# Tuning an antibody Fv against a FeoA family protein

The target is a FeoA family protein from Candidatus Colimorpha enterica.

Target sequence: MTRKMSELKPGQSGRVTELHNTGDIRRRLLDLGFTPGSVVRCIGKSPLGDPTAFSVKGTVIAVRRADSEKITVAAEERKDNYR

Starting Fv, with each chain numbered sequentially: VH: EVQLQQSGPELVKPGASVKMSCKASGYAFDFNRMHWNKQSHGKSLEWIGYILPIYEDTGYNHKFKGKATLTVDKSSSTAYMDVRTLTSEDSAVYYCGRQVNFYLKYWGQGTTLTVSS VL: DVLMTQTPLSLPVSLGDQASISCRSSQTVLFSDGNNYLEWYLQKPGQSPKLLIYKGSNRDSGVPDRFSGSGSGTDFTLKISRVEAEDLGVYYCFQSNQLPLTFGGGTKLEIK

Computed backbone of the complex, before any changes:
């Protein structure tokens, strides 16, 4: 089952399946490791609000809803994550 | 490793403008906020504002709106701050700072601005 | 604006003493996610600030365990259990819960 990355709640993870982003932002997301098979984790919003922070390959980045909704993930059950 | 390299010291006359730079090394320049802070000699730090490079979103301290302008060049991973209509009150050390996971962790070495007639 | 008040302004100590620095905010820095968006920095002479504590009580990587942060909401304390020479400098608290982001006025830790 797939869902939008924007639908992940804080603490939830998903495995990237597709990116429907276009242009420069697509290239930059791919360069950061938003590639099929990569695991992303939703961190949440800071007090400064949107964009929402996500972790990928150990790096925390801020992605607007308009961009995160164009990334599809295979939903994963939360693993015990003692990092 | 994240490093922030700021441009060299500036000596300028009142009424001029100055543009200083902060070059970031390391990953995720585009998707993390870059902040700027001012420290007048012998005084505390003042937050100027931030820019989020991928979207070029800015947030300014109201005290610096119209005074400072934050921009980026994503291709060179460089943030810029333009300070206009300089007076002696603008003499300070200016720091760029990189936000990580909602807090300001990495700081540049500072750029000293001296406004003198 | 959130006013950040640090006390004392100057804190003379002998090496090996415990030091305690207070930071009070005029508005809460506790966010709805349960985190206090309050940081502590040390600025040594001639250097840029370095992060010590994030989110009120978490030590940054490489920060000695003699540094501890505590408090919640509006009242925060940084403690140094055994002051060493490398700890001397100016300590700043900083809130990132509301715009504009604001620093405290600083506390200078210096030798008696």

Nothing here is measured: all structures and effects on binding come from computational prediction.

## 1. VH p.Tyr55Ser and VL p.Ser96Asp

With both mutations in place, the binder is predicted to fall far below the starting design, our first reference. VH Tyr55, in CDR-H2, packs against target Ile25, Arg64 and Asp67, and hydrogen-bonds to Asp67 and the Arg64 backbone. VL Ser96 only grazes target Pro47. The variant has no reliable placement, plausibly through losing the tyrosine, though neither mutation is isolated.

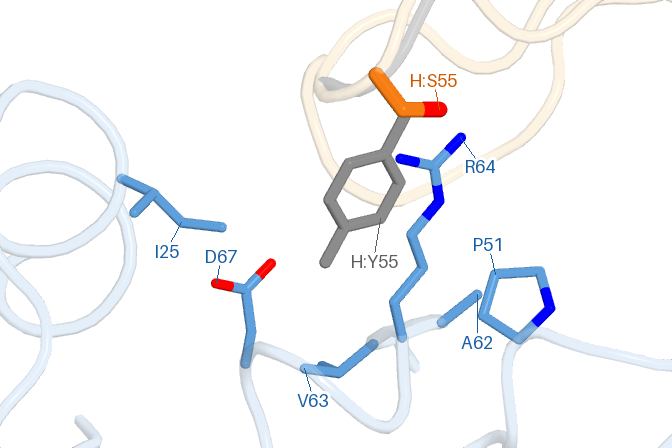
VH p.Tyr55Ser is overlaid on the reference pose near target Ile25, Arg64 and Asp67, with the old side chain gray, the new orange and the target blue. These views use one predicted model apiece and draw its polar contacts as dashes; a bond that most other predictions lack is treated as absent in the text.

## 2. VH p.Tyr55Ile

The VH p.Tyr55Ile variant shows greatly reduced predicted binding, and the model cannot dock it with confidence. Isoleucine is hydrophobic but lacks tyrosine's reach and hydroxyl group. A nonpolar side chain alone seems insufficient beside target Arg64 and Asp67.

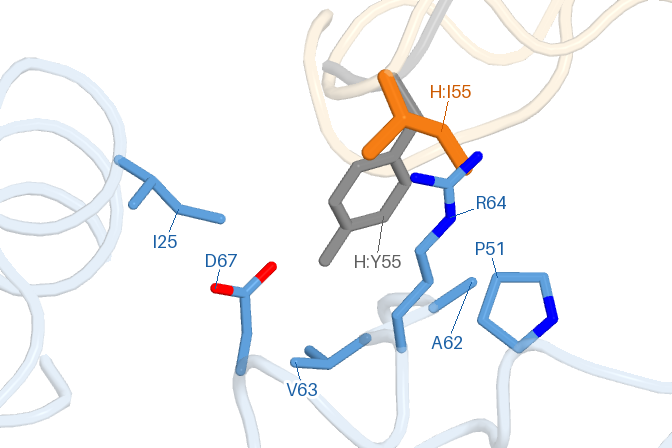
VH p.Tyr55Ile is overlaid on the reference pose near target Ile25, Arg64 and Asp67.

## 3. VH p.Tyr55Asp

Compared with the reference, the binder carrying VH p.Tyr55Asp shows a large loss of predicted affinity. It adopts a different pose, where the aspartate forms a salt bridge with target Arg41. A short acid probably suits the original site poorly, giving up ring packing and bringing negative charge toward target Asp67.

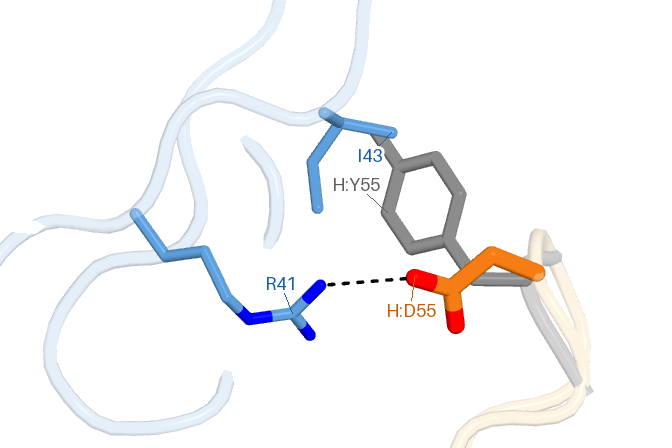
VH p.Tyr55Asp appears near target Arg41 and Ile43, with the old binder laid onto the new pose.

## 4. VL p.Leu99Ala

Predicted affinity following VL p.Leu99Ala increases, and this variant becomes the reference. The CDR-L3 leucine packs against target Leu48, whereas alanine makes no lasting contact. Meanwhile, VH Arg33 gains a hydrogen bond to the backbone of target Asp50. Removing bulk may let this target loop settle more comfortably against the antibody.

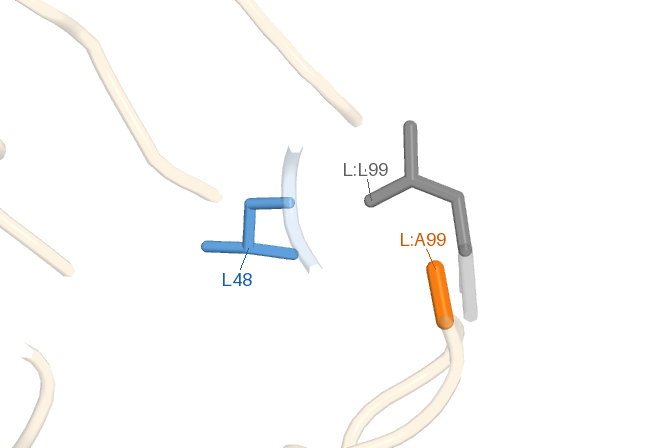
VL p.Leu99Ala is shown beside target Leu48.

## 5. VH p.Tyr50Gln, p.Asn101Leu and p.Phe102Thr

When you put these three mutations into the binder, predicted affinity falls. VH Gln50 loses tyrosine's packing on target Leu48. In CDR-H3, Leu101 turns a light touch on target Val60 into packing, but Thr102 keeps only Ser46 of the phenylalanine's target partners, dropping Ile43, Lys45 and Ala53. Losing two aromatic surfaces probably outweighs the gain.

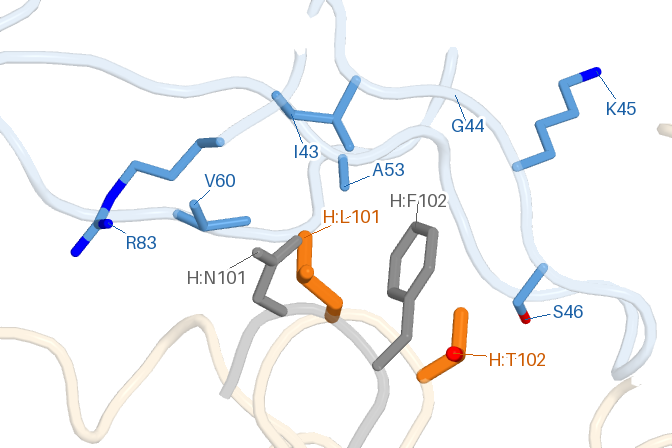
VH p.Phe102Thr and p.Asn101Leu are shown near target Ile43, Lys45, Ser46, Ala53 and Val60.

## 6. VH p.Tyr27Phe, p.Tyr50Trp and p.Tyr55Met

With this trio in place, the binder is predicted to underperform the reference badly, and its pose is uncertain. In the reference, VH Tyr27 brushes target Thr59 and VH Tyr50 rests on target Leu48. Methionine at VH 55 cannot reproduce the hydroxyl's hydrogen bonding, making it a likely culprit, although the bulky tryptophan could contribute.

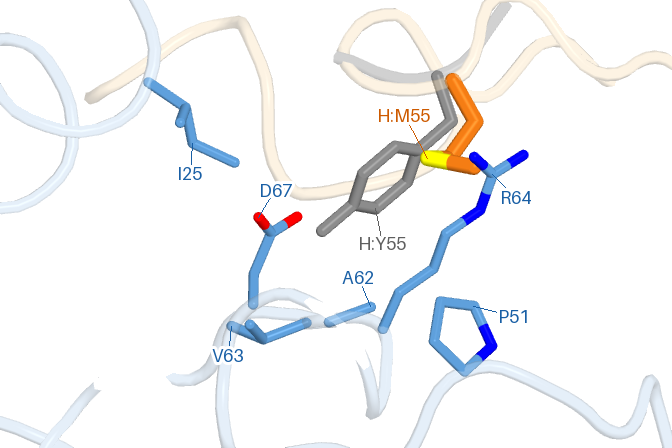
VH p.Tyr55Met is overlaid on the reference pose near target Pro51, Val63, Arg64 and Asp67.

## 7. VH p.Gln99Val and VL p.Ala99Pro

The variant with both mutations shows improved predicted binding and becomes the reference. VH Val99 gives up glutamine's faint contact with target Leu48, while VL Pro99 picks one up. VH Leu52 also gains packing on target Ala62. Proline and branched valine may steady their CDR3 loops, but such small contact changes do not tell us which matters.

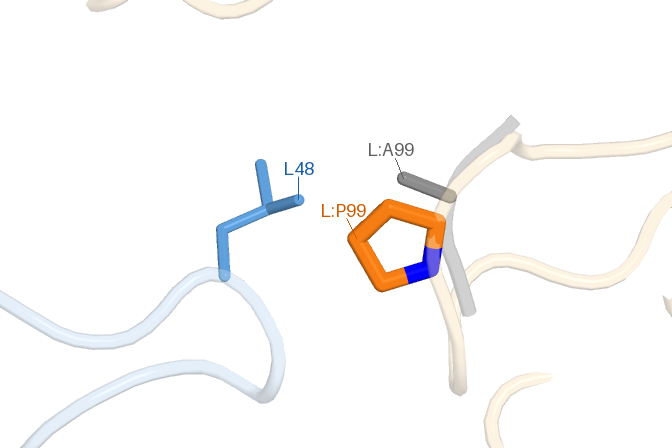
VL p.Ala99Pro is shown beside target Leu48.

## 8. VH p.Arg33Phe

Compared with the reference, the binder carrying VH p.Arg33Phe shows a loss of predicted affinity. This CDR-H1 arginine packs on target Leu48 and hydrogen-bonds to the target Asp50 backbone. Phenylalanine instead lies against target Pro51 and Ala62, and neighbouring contacts rearrange. In this setting, the new nonpolar packing apparently fails to repay what the arginine provides.

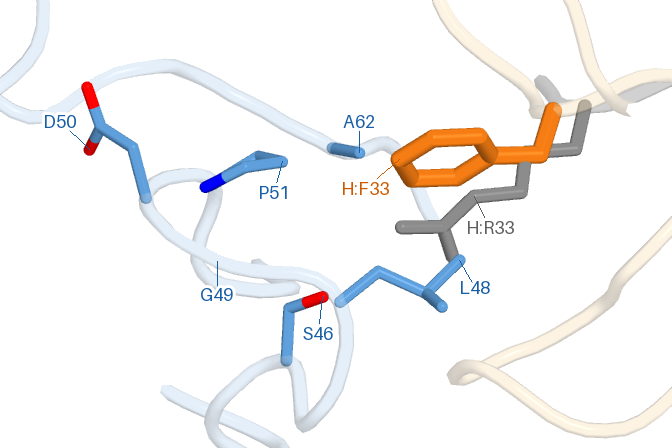
VH p.Arg33Phe is shown near target Leu48, Asp50, Pro51 and Ala62.

## 9. VH p.Ala28Phe and VL p.Phe31Ser

Predicted affinity following these two mutations decreases. VH Ala28 skims target Leu32 and Ile61, while the larger phenylalanine packs on target Asp31 and Leu32. In CDR-L1, however, serine loses the ring's packing on target Ser46 and Pro47. Uncovering that loop is a plausible cost, though the two effects cannot be separated.

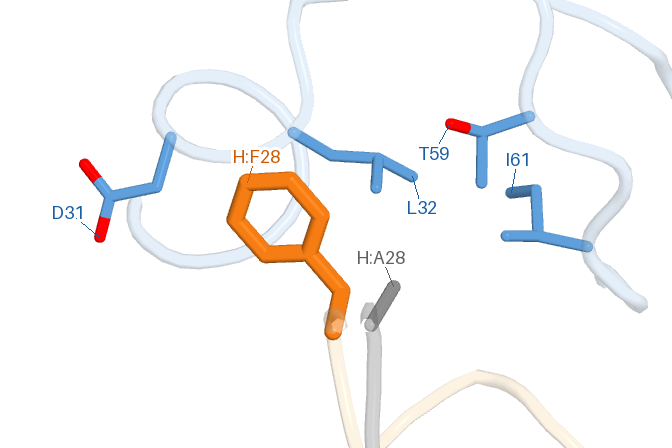
VH p.Ala28Phe is shown near target Asp31, Leu32 and Ile61.

## 10. VH p.Phe31Ile and VL p.Ser96Thr

When you introduce this pair, predicted affinity falls. VH Phe31 fills a largely hydrophobic site formed by target Ile25, Arg28, Leu29, Leu32 and Ile61, and its backbone hydrogen-bonds to that of target Ala62. Isoleucine keeps only the Leu32 and Ile61 contacts. VL Thr96 grazes target Pro47 just as serine does, so the underfilled site is the likelier cause.

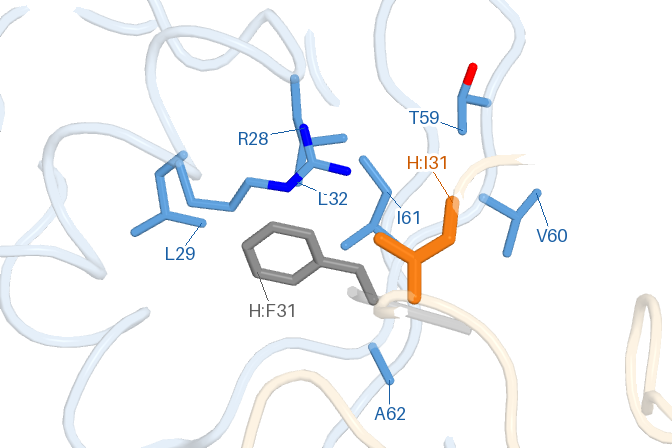
VH p.Phe31Ile is shown near target Arg28, Leu29, Leu32, Ile61 and Ala62.

## 11. VL p.Phe31His and p.Ser96Val

With these two mutations in place, the binder is predicted to trail the reference by a wide margin. VL His31 retains packing on target Pro47 but not Ser46, and VL Val96 still only skims Pro47. VH Leu52 and Tyr55 lose their packing on target Ala62 and Val63, respectively. These modest shifts do not readily explain so large a drop.

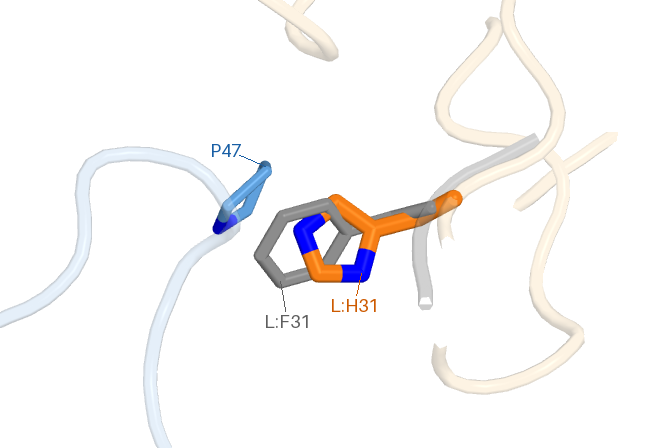
VL p.Phe31His appears beside target Pro47, with the old binder laid onto the new pose.

## 12. VH p.Asn101Ala

The VH p.Asn101Ala variant shows reduced predicted binding. Asparagine lightly touches target Val60, and alanine lightly touches both Val60 and Ile43, with small gains and losses elsewhere. The contacts offer no clear explanation; asparagine may help shape CDR-H3.

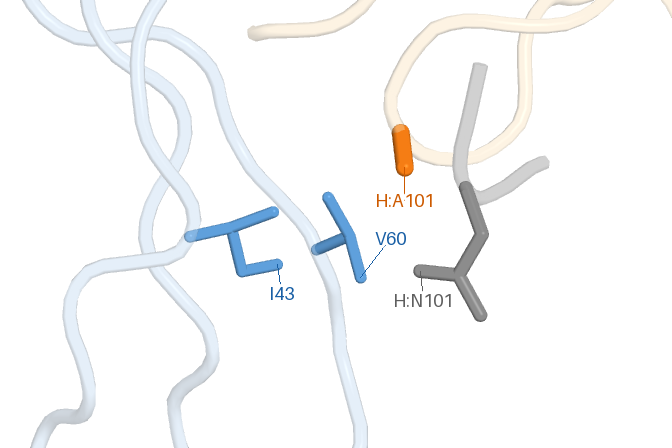
VH p.Asn101Ala is shown near target Ile43 and Val60.

## 13. VH p.Ala28Asp, p.Asp57Gly and p.Asn101Gly

Compared with the reference, the binder carrying these three mutations shows a steep loss of predicted affinity. VH Asp28 forms a salt bridge with target Arg28, but VH Gly57 abandons the one with target Arg64, and VH Gly101 loses its slight contact with target Val60. Salt bridges need not be interchangeable, and two glycines may also loosen the loops.

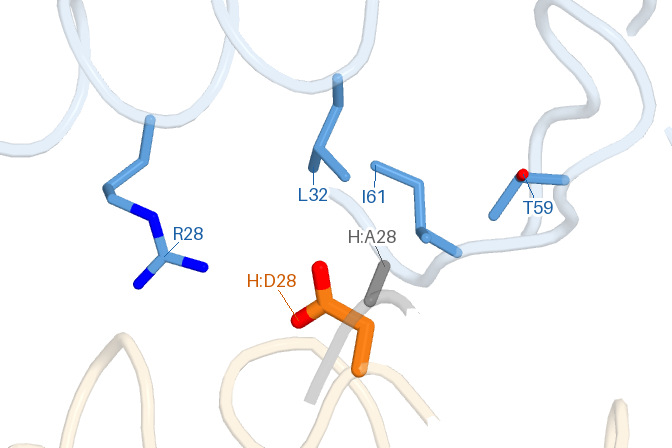
VH p.Ala28Asp is shown near target Arg28, Leu32 and Ile61.

## 14. VH p.Phe31Met, VH p.Tyr55Val and VL p.Asn97His

Predicted affinity following these mutations decreases sharply, and no dependable pose emerges. VL Asn97 has only marginal contact with target Pro47. The VH mutations, by contrast, remove the ring that sits against target Leu29 and Ile61 and the ring beside target Arg64 and Asp67. Losing both probably leaves too little to anchor the Fv.

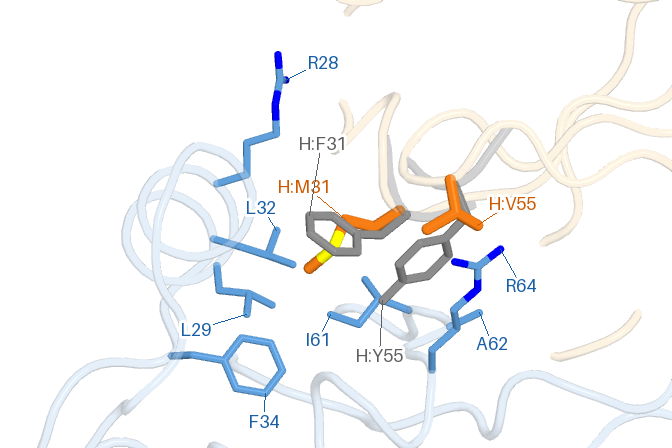
VH p.Phe31Met and p.Tyr55Val are overlaid on the reference pose near target Leu29, Leu32, Ile61 and Arg64.

## 15. VH p.Tyr55Phe, VL p.Ser96Lys and VL p.Asn97Tyr

When you put this set into the binder, predicted affinity falls steeply and the placement becomes unreliable. Phenylalanine keeps the ring at VH 55 but has no hydroxyl to offer target Asp67 or the Arg64 backbone. That suggests the hydroxyl matters, although the two larger VL residues might also crowd target Pro47.

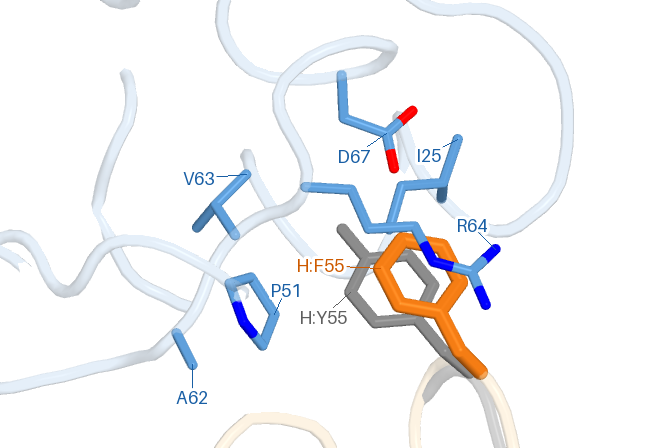
VH p.Tyr55Phe is overlaid on the reference pose near target Val63, Arg64 and Asp67.

## 16. VH p.Arg33Phe, VL p.Phe31His and VL p.Asn97Leu

With these three mutations in place, the binder is predicted to outperform the reference, which it replaces. VH Phe33 again trades target Leu48 and Asp50 for Pro51 and Ala62, while VH Tyr50 and Leu52 lose packing. VL His31 now hydrogen-bonds to the target Pro47 backbone as well as packing on that residue. VL Leu97 turns a glancing contact with the proline into packing, and VH Phe102 joins it there.

VH Phe33 fares worse alone in variant 8, as does VL His31 alongside Val96 in variant 11. The benefit therefore seems to depend on context, perhaps on enclosing target Pro47 from several sides, and no single mutation can take the credit.

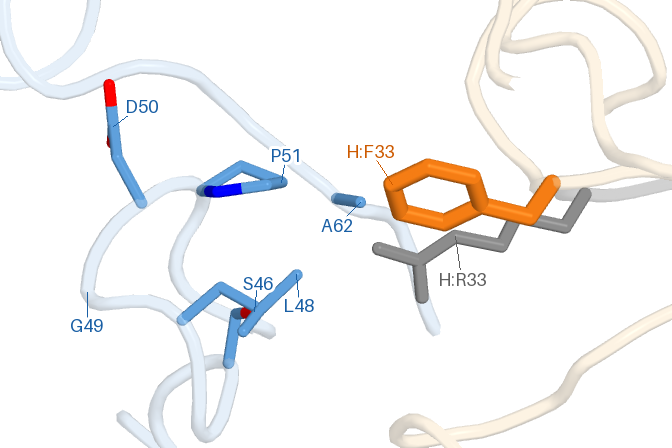
VH p.Arg33Phe is shown near target Leu48, Asp50, Pro51 and Ala62.

## 17. VL p.Ser32Asp

The VL p.Ser32Asp variant shows essentially unchanged predicted binding, so the reference stays. Neither residue at this CDR-L1 position makes sustained contact with the target, which probably explains why the charge is tolerated. Elsewhere, VH Phe102 gains packing on target Gly44, and framework residue VH Lys74 loses it on target Arg28.

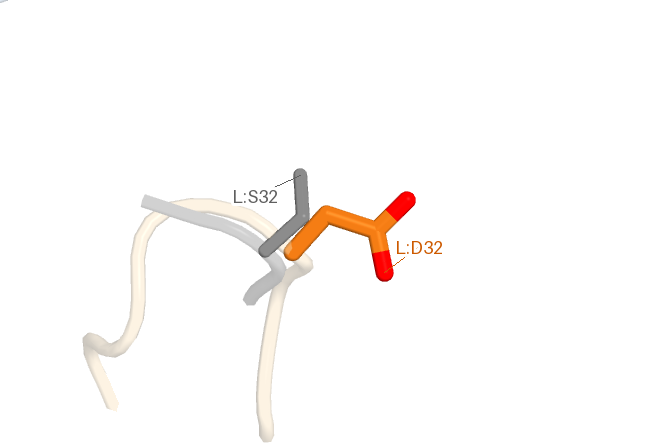
VL p.Ser32Asp is shown with no target residue close enough to draw.

## 18. VH p.Tyr55Ile and VL p.Leu97Ala

Compared with the reference, the binder carrying this pair shows a large loss of predicted affinity and cannot be placed reliably. Alanine removes the leucine side chain that packs on target Pro47, while isoleucine removes the hydrogen-bonding ring beside target Arg64 and Asp67. Variant 2 suggests that the VH mutation could be enough by itself.

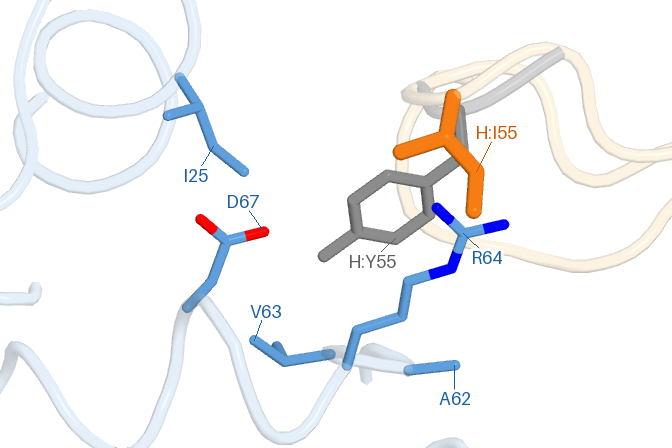
VH p.Tyr55Ile is overlaid on the reference pose near target Ile25, Arg64 and Asp67.

## What this target wants from a binder

The best design is variant 16, with a confidently modelled interface and far better predicted binding than the start. It carries VH p.Arg33Phe and p.Gln99Val, together with VL p.Phe31His, p.Asn97Leu and p.Leu99Pro.

Final sequence: VH: EVQLQQSGPELVKPGASVKMSCKASGYAFDFNFMHWNKQSHGKSLEWIGYILPIYEDTGYNHKFKGKATLTVDKSSSTAYMDVRTLTSEDSAVYYCGRVVNFYLKYWGQGTTLTVSS VL: DVLMTQTPLSLPVSLGDQASISCRSSQTVLHSDGNNYLEWYLQKPGQSPKLLIYKGSNRDSGVPDRFSGSGSGTDFTLKISRVEAEDLGVYYCFQSLQPPLTFGGGTKLEIK

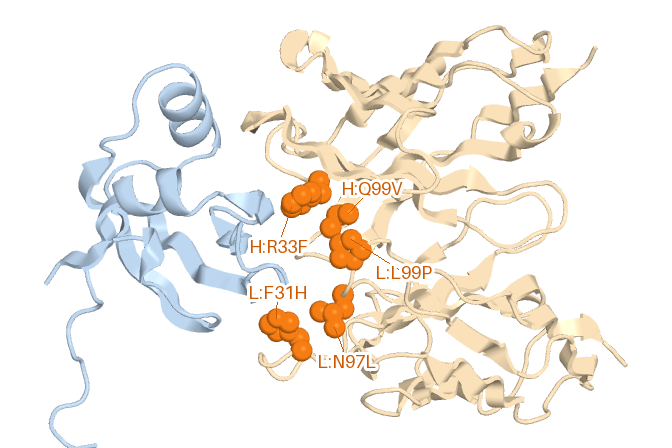
The final complex shows the target in pale blue, the binder in pale orange and the side chains that differ from the start as orange spheres.

The predictions most clearly favor tyrosine at VH 55, which combines packing with hydrogen bonds to target Asp67 and the Arg64 backbone. Every variant replacing it fares far worse, though only isoleucine and aspartate are tested alone.

On evidence from combined mutations, they also favor phenylalanine at VH 31, between the target helix bearing Leu29 and the strand bearing Ile61, and at VH 102, across target Lys45, Ser46 and Ala53. The best design retains VH Asp30 and Asp57 opposite target Arg28 and Arg64, and VH Asn101 against target Ile43.

Around target Pro47 to Pro51, the favored arrangement combines close packing with a backbone hydrogen bond: VL His31, Tyr37 and Leu97 on Pro47, compact VL Pro99 on Leu48, and VH Phe33 on Pro51. The predictions argue against restoring leucine at VL 99, introducing VH Phe33 without its partners, or trading the anchoring aromatic rings for smaller side chains.